Engineer: The target is the DUF5348 domain-containing protein from Alicyclobacillus cycloheptanicus: MRYAQMRHNPQNDRWTVRTGEREYGLHCGETFDLVVEGQPYPCRLEMAETWYVILGNVGLALRPREVYQVRM

The starting antibody Fv is: VH: EVQLVESGGGLVKPGGSLRLSCAASGFTFSESNMNWVRQAPGKGLEWVGRIKIEYLGYPTDYAAPVKGRFTISRDDSKNTLYLQMNSLKSEDTAVYYCTTYLLLPGSPFWVTYWGQGTLVTVSS VL: QSVLTQPPSVSGAPGQRVTISCTGSSSNIGANDYVYWYQQLPGTAPKLIIYGGSNRASGVPDRFSASKSGPSASLAITGLQAEDEADYYCQSLDRSLGYVAVFGTGTKVTVL

Computed backbone of the complex, before any changes:
């Protein structure tokens, strides 16, 4: 398991994760851990009107300017 | 409390123009996509178009019958959505609603919010 | 433009059960859980009664229920009451069109 930063690319409207020197685009349905205050929470990335993640039975709309810490 | 209030409807002749407004409150307008939906008298609901947020460059999408004639814009500093309607036709006669989707707190589901609508009548 | 198909009308006596079908496609109802139902009384804006395919909006009585299977959704009203007489619309988001709204053709419910 590895920690990484997830950030939005406004040019193609995709969330990306940086792993070493490479960046990878995420797709709808992709699962990972969202790190909040140092604690990893399993989530799934989805698109509706906007990008959001589903953490258990709760949704969290992603803020496009925010950089999220994730564990993959 | 989420509120959406449309205004600017009225009677206009074919070929005319009209601008609708939708005043929004009770949510972060600048972070929400916005939609126009219309309903002709005695008919069903029809999606008209959508505008996304500034961060994405305010992209718009339109239903085929209005593309090229209607323009959606927004002023995030005034929490206001606009619909500019040009080259109006009798088939554009409808009640126009502004709508949005917000993620329901404590759930993974999006819910819809609607204004009360404003009537546009296109008639000779 | 995509349209969800509903029967034009259904009717029932007070206390009976009625159902309203809503047929879409694999790109809308079949693709996601973004299925909504609205009740529209004459002269008013649509009122959201069901979201997420099966969840009742706040204040909606439990005699309203909904489900989906594949490209189709269904609304049921049990214990039919006079105030249920209204137009009902389903709605989805169409993935192939960038998650824009697609509405049903509408169903008039008549209470006999």

Analyst: All structures and binding outcomes here come from computation rather than measurement.

Engineer: With each chain numbered sequentially, H: and L: marking the antibody's heavy and light chains and target residues unprefixed, what does H:N33Q/G106Y do? H:N33 hydrogen-bonds to E49 and its backbone, while H:G106 grazes N57 and V58.

Analyst: It is predicted to be severely damaging. The variant cannot be placed reliably on the target. Both side chains grow, so crowding is plausible, but neither edit can be singled out.

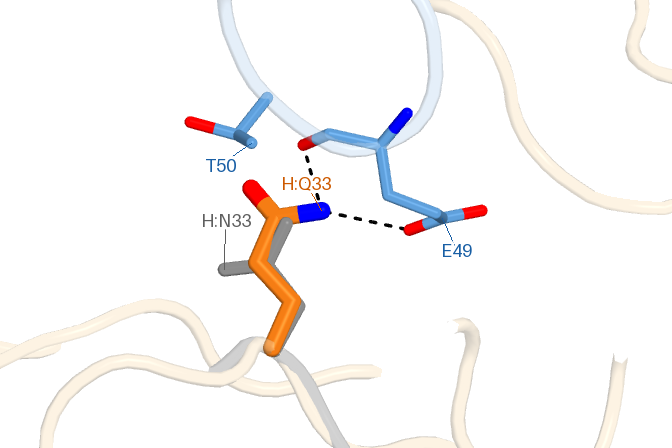
H:N33Q beside target E49 and T50, with the old side chain gray, the new one orange and target residues blue. The close-ups each come from a single predicted structure, whose polar contacts are dashed; the text counts only contacts that most of the models share.

Engineer: What about H:Y55H with L:Y99F? In CDR-H2, H:Y55 lies against H8, P10, P64 and R65, hydrogen-bonding to H8 and the P64 backbone. L:Y99, in CDR-L3, touches M47 and A48.

Analyst: Predicted binding is essentially unchanged, so the parent stays. Histidine keeps the H8 bond and both prolines but loses R65 and the backbone bond. Phenylalanine retains its neighbors, and H:E31 now meets R63. Keeping flat rings probably preserves most of the packing.

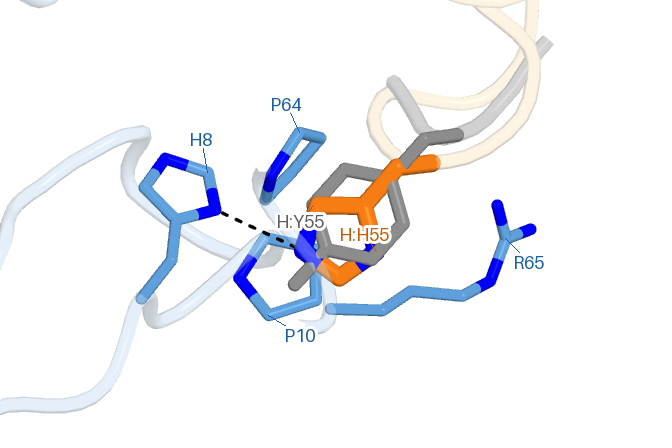
H:Y55H with target H8, P10, P64 and R65.

Engineer: And H:N33W/G106R, replacing the CDR-H1 asparagine bonded to E49 and the CDR-H3 glycine near N57 and V58?

Analyst: That gives a large predicted loss, with no dependable binding arrangement. Tryptophan may be too bulky beside E49, although the arginine could also contribute.

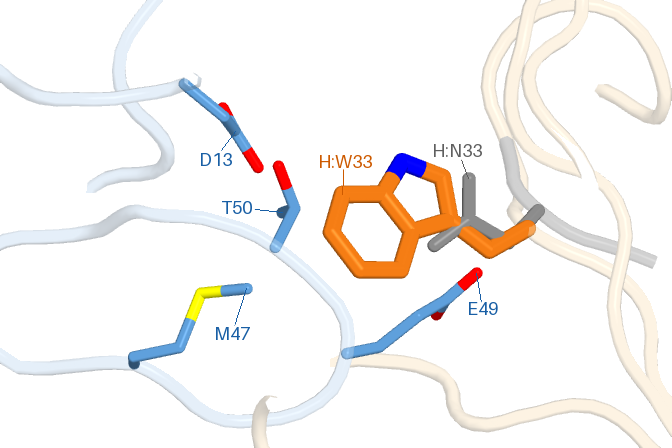
H:N33W among target D13, M47, E49 and T50.

Engineer: Take H:N33K alone. It trades asparagine's hydrogen bonds to E49 for a positive charge.

Analyst: Predicted binding is far weaker, and the complex is again too uncertain to read. This isolates H:33. The site seems to need asparagine's short amide more than a charge opposite the glutamate.

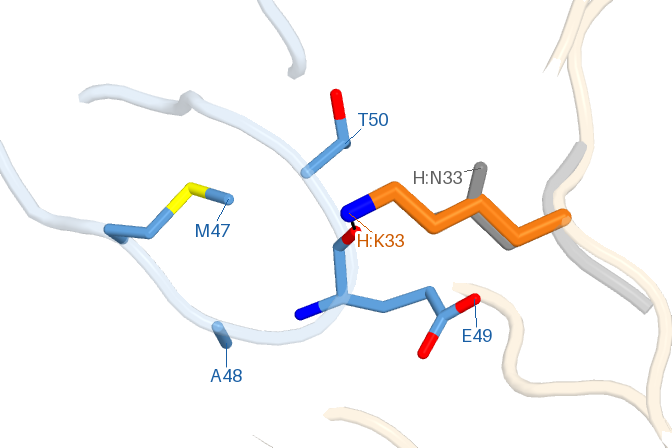
H:N33K near target M47, A48, E49 and T50.

Engineer: In CDR-L1, L:Y34 rests against A48 and hydrogen-bonds to Y52. How does L:Y34Q fare?

Analyst: The predicted effect is positive, and this becomes the parent. Glutamine keeps both interactions, and L:L93 now reaches A48. A slimmer polar side chain may let the light chain settle closer while still satisfying Y52.

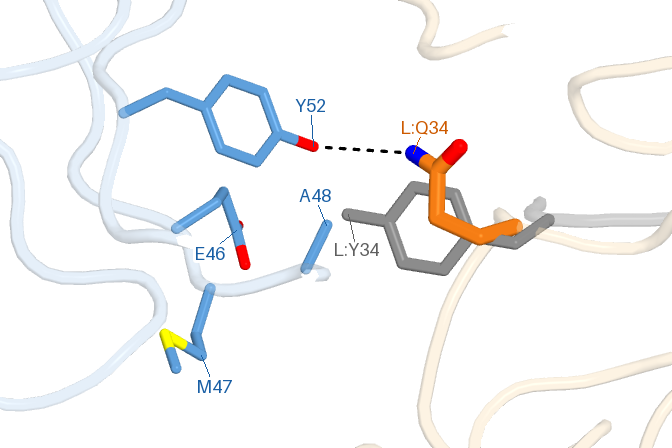
L:Y34Q with target E46, M47, A48 and Y52.

Engineer: What happens with H:G106N, where glycine only skims N57 and V58?

Analyst: It is predicted to be tolerated, without displacing the parent. Asparagine makes the same marginal contact. Glycine therefore seems dispensable here, though that doesn't establish room for tyrosine or arginine.

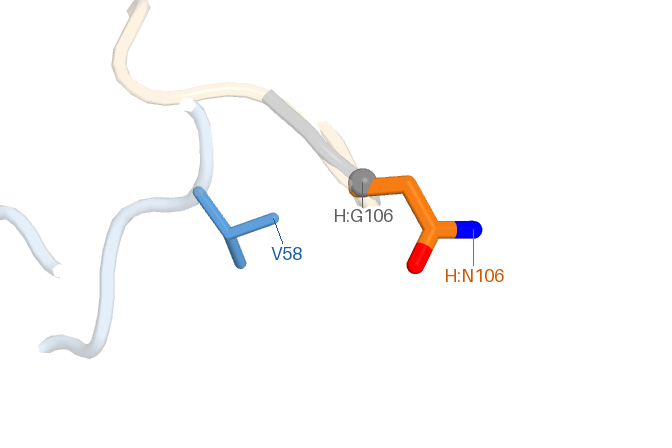
H:G106N next to target V58.

Engineer: How about H:Y55R? In this parent, the tyrosine covers H8, P10, P64 and R65 and bonds to the P64 backbone.

Analyst: Predicted binding is reduced, so it is dropped. Arginine touches only P64. A flexible chain probably covers this patch less well than a ring, and its charge may sit poorly near R65.

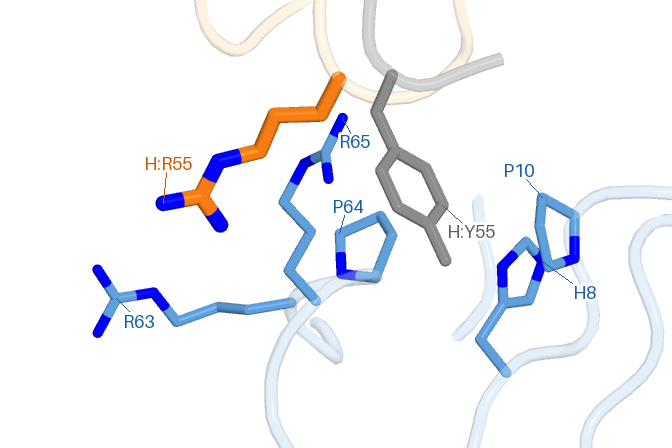
H:Y55R with target H8, P10, R63, P64 and R65.

Engineer: And H:Y55L, putting an uncharged side chain against those same histidine, proline and arginine residues?

Analyst: The predicted effect is strongly negative, and no trustworthy arrangement emerges. Hydrophobicity alone appears insufficient, perhaps because branched leucine lacks a flat face to lay against the target's rings.

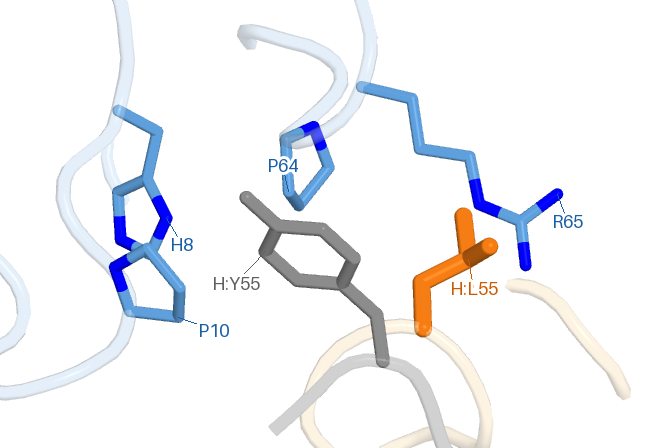
H:Y55L facing target H8, P10, P64 and R65.

Engineer: H:S107, in CDR-H3, makes a backbone-to-backbone hydrogen bond with G59. What does H:S107N give?

Analyst: A predicted loss, leaving the parent in place. The backbone bond survives and H:L103 picks up Y52, so the contacts don't explain it. The larger side chain might strain the loop.

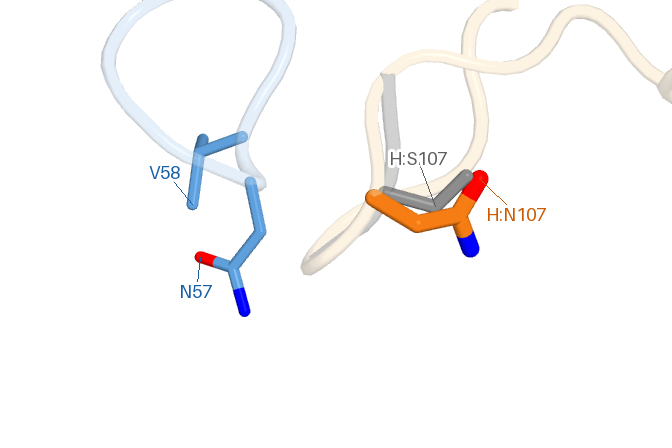
H:S107N beside target N57 and V58.

Engineer: What of H:L56M in CDR-H2? The leucine only brushes H8 and P10.

Analyst: It is predicted to be advantageous and is carried forward. Methionine fits against H8 and P10 and extends to D13. Its longer, unbranched chain likely fills space that leucine leaves open. The gain comes despite H:N33 losing its bond to the E49 side chain.

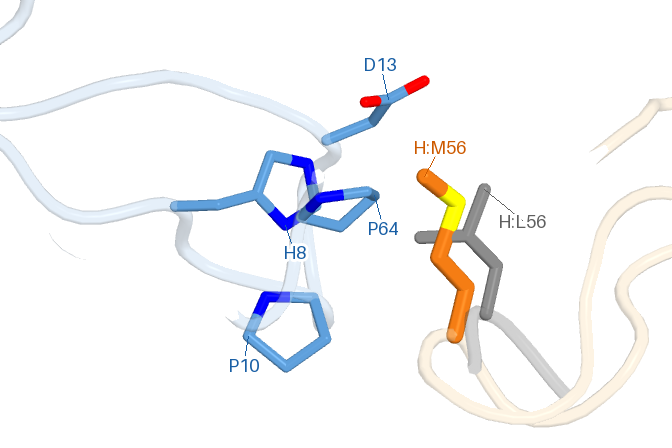
H:L56M with target H8, P10, D13 and P64.

Engineer: Consider L:L93I/Y99F in CDR-L3. The leucine contacts A48, and the tyrosine contacts M47 and A48.

Analyst: The pair is predicted to be neutral and isn't kept. Isoleucine has no consistent target contact, phenylalanine lies against C28 and M47, and L:R95 also meets C28. New packing may offset what is lost at A48. Both variants containing L:Y99F suggest its hydroxyl matters little.

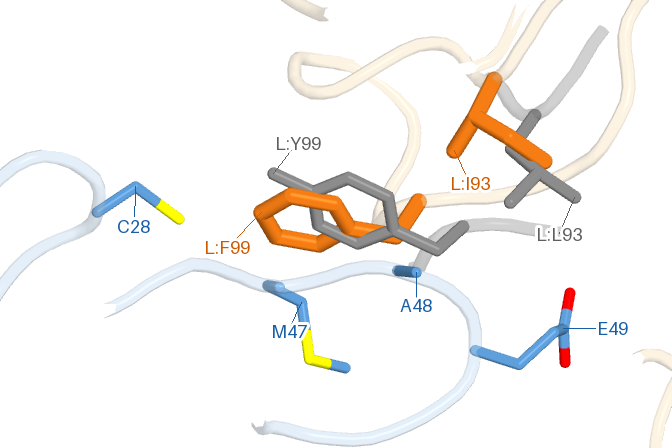
L:Y99F and L:L93I with target C28, M47, A48 and E49.

Engineer: And H:N33S/Y101F? Both original residues touch E49, with the asparagine also bonding to its backbone.

Analyst: Predicted binding is much weaker. Both replacements still touch E49, but the backbone bond disappears, as does a salt bridge from H:R50 to E49. Serine may be too short to reach, though the missing tyrosine hydroxyl could also matter.

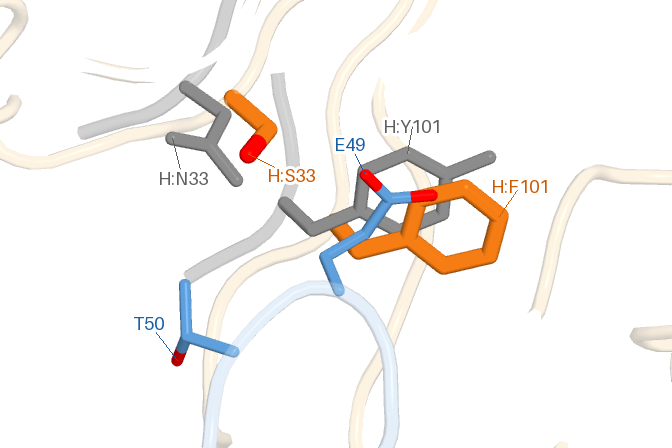
H:N33S/Y101F beside target E49 and T50.

Engineer: What does H:Y55V do where tyrosine spans H8, P10, P64 and R65?

Analyst: It brings a large predicted loss. Valine retains P64 and R65 but misses H8 and P10. Around E49, H:N33 regains a hydrogen bond and H:W110 makes contact, while the H:R50 salt bridge goes. Only histidine has stood in for tyrosine, which points to a need for an aromatic ring.

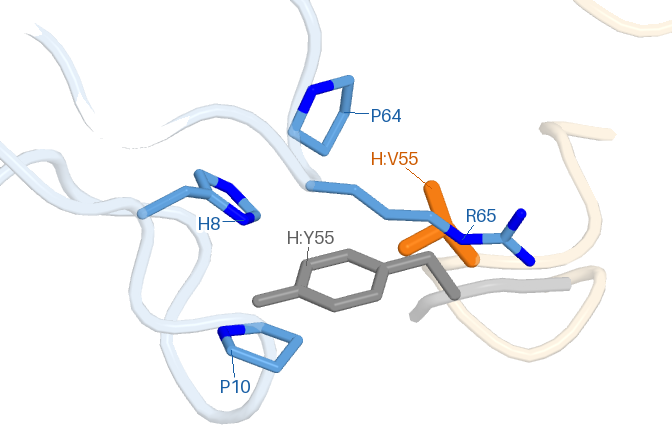
H:Y55V with target H8, P10, P64 and R65.

Engineer: How does H:V111I/T112P turn out? Neither CDR-H3 residue has a lasting contact with the target.

Analyst: Predicted binding is improved, making this the parent. The new residues also stay off the target, but neighboring H:W110 gains contact with E49, while the H:R50 salt bridge is lost. Proline's rigidity or isoleucine's bulk may shape the loop favorably, though their contributions can't be separated.

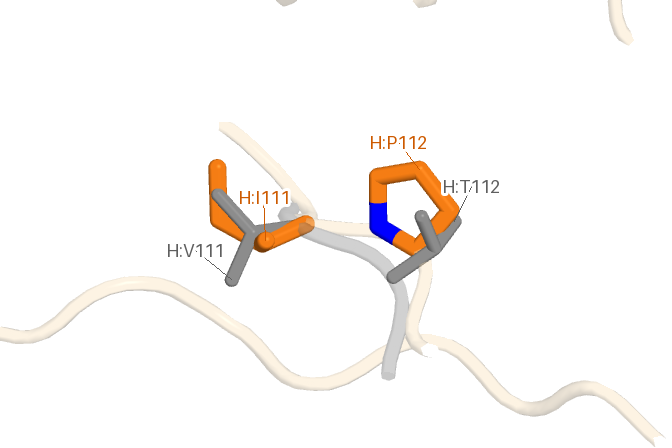
H:V111I/T112P, with no target residue close enough to draw.

Engineer: What about H:N33K on this parent? The asparagine now lies against E49 and forms hydrogen bonds with it through both residues' backbones.

Analyst: It is predicted to be highly damaging and is discarded. Lysine still touches E49, bonds to its backbone and adds a salt bridge to D13. However, H:M56 loses P10, and H:W110 exchanges E49 for T50. Accommodating the long side chain probably disturbs the surrounding fit.

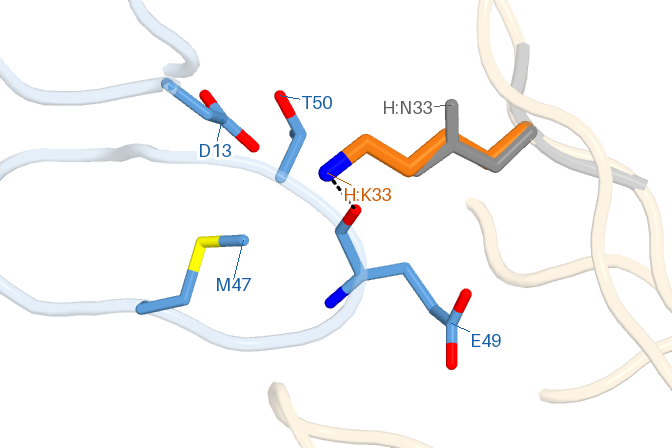
H:N33K among target D13, M47, E49 and T50.

Engineer: Which design comes out best overall?

Analyst: The one combining L:Y34Q with H:L56M/V111I/T112P: VH: EVQLVESGGGLVKPGGSLRLSCAASGFTFSESNMNWVRQAPGKGLEWVGRIKIEYMGYPTDYAAPVKGRFTISRDDSKNTLYLQMNSLKSEDTAVYYCTTYLLLPGSPFWIPYWGQGTLVTVSS VL: QSVLTQPPSVSGAPGQRVTISCTGSSSNIGANDQVYWYQQLPGTAPKLIIYGGSNRASGVPDRFSASKSGPSASLAITGLQAEDEADYYCQSLDRSLGYVAVFGTGTKVTVL

Its predicted binding is far stronger than the starting design's, with moderate confidence in the modelled interface.

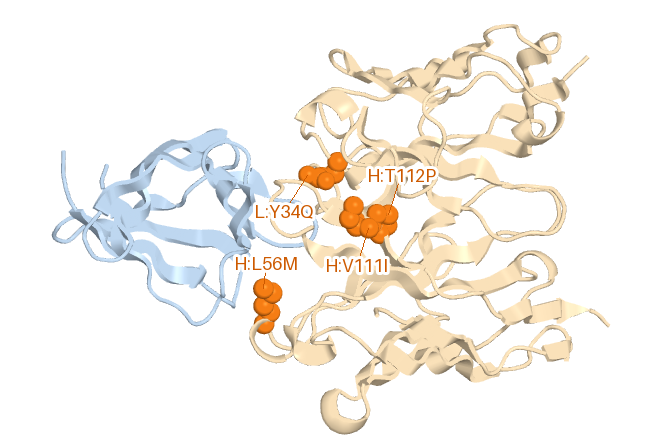
The whole final complex, with the target pale blue, the binder pale orange and side chains that differ from the start as orange spheres.

Engineer: So what does this target want from a binder?

Analyst: The predictions favor a compact amide at H:33 bonding to the E49 backbone, with H:Y101 and H:W110 alongside. Over H8, P10, P64 and R65, they favor an aromatic ring at H:55, with methionine at H:56 extending the coverage to D13. Glutamine suits L:34, where it bonds to Y52.

In CDR-H3, serine is preferred to asparagine at H:107, which pairs with the G59 backbone, and the isoleucine and proline pair at H:111 and H:112 appears to help indirectly. H:L103 against G59, L60 and A61, H:P108 against I54 and N57, and the H:K52 salt bridge to D13 also support the modelled interface, but no edit tests them. H:106, L:93 and L:99 accept modest changes.

The predictions argue against lysine at H:33, and less conclusively against glutamine, tryptophan or serine there. They also disfavor arginine, leucine and valine at H:55. A salt bridge appears to be a poor trade for a close overall fit.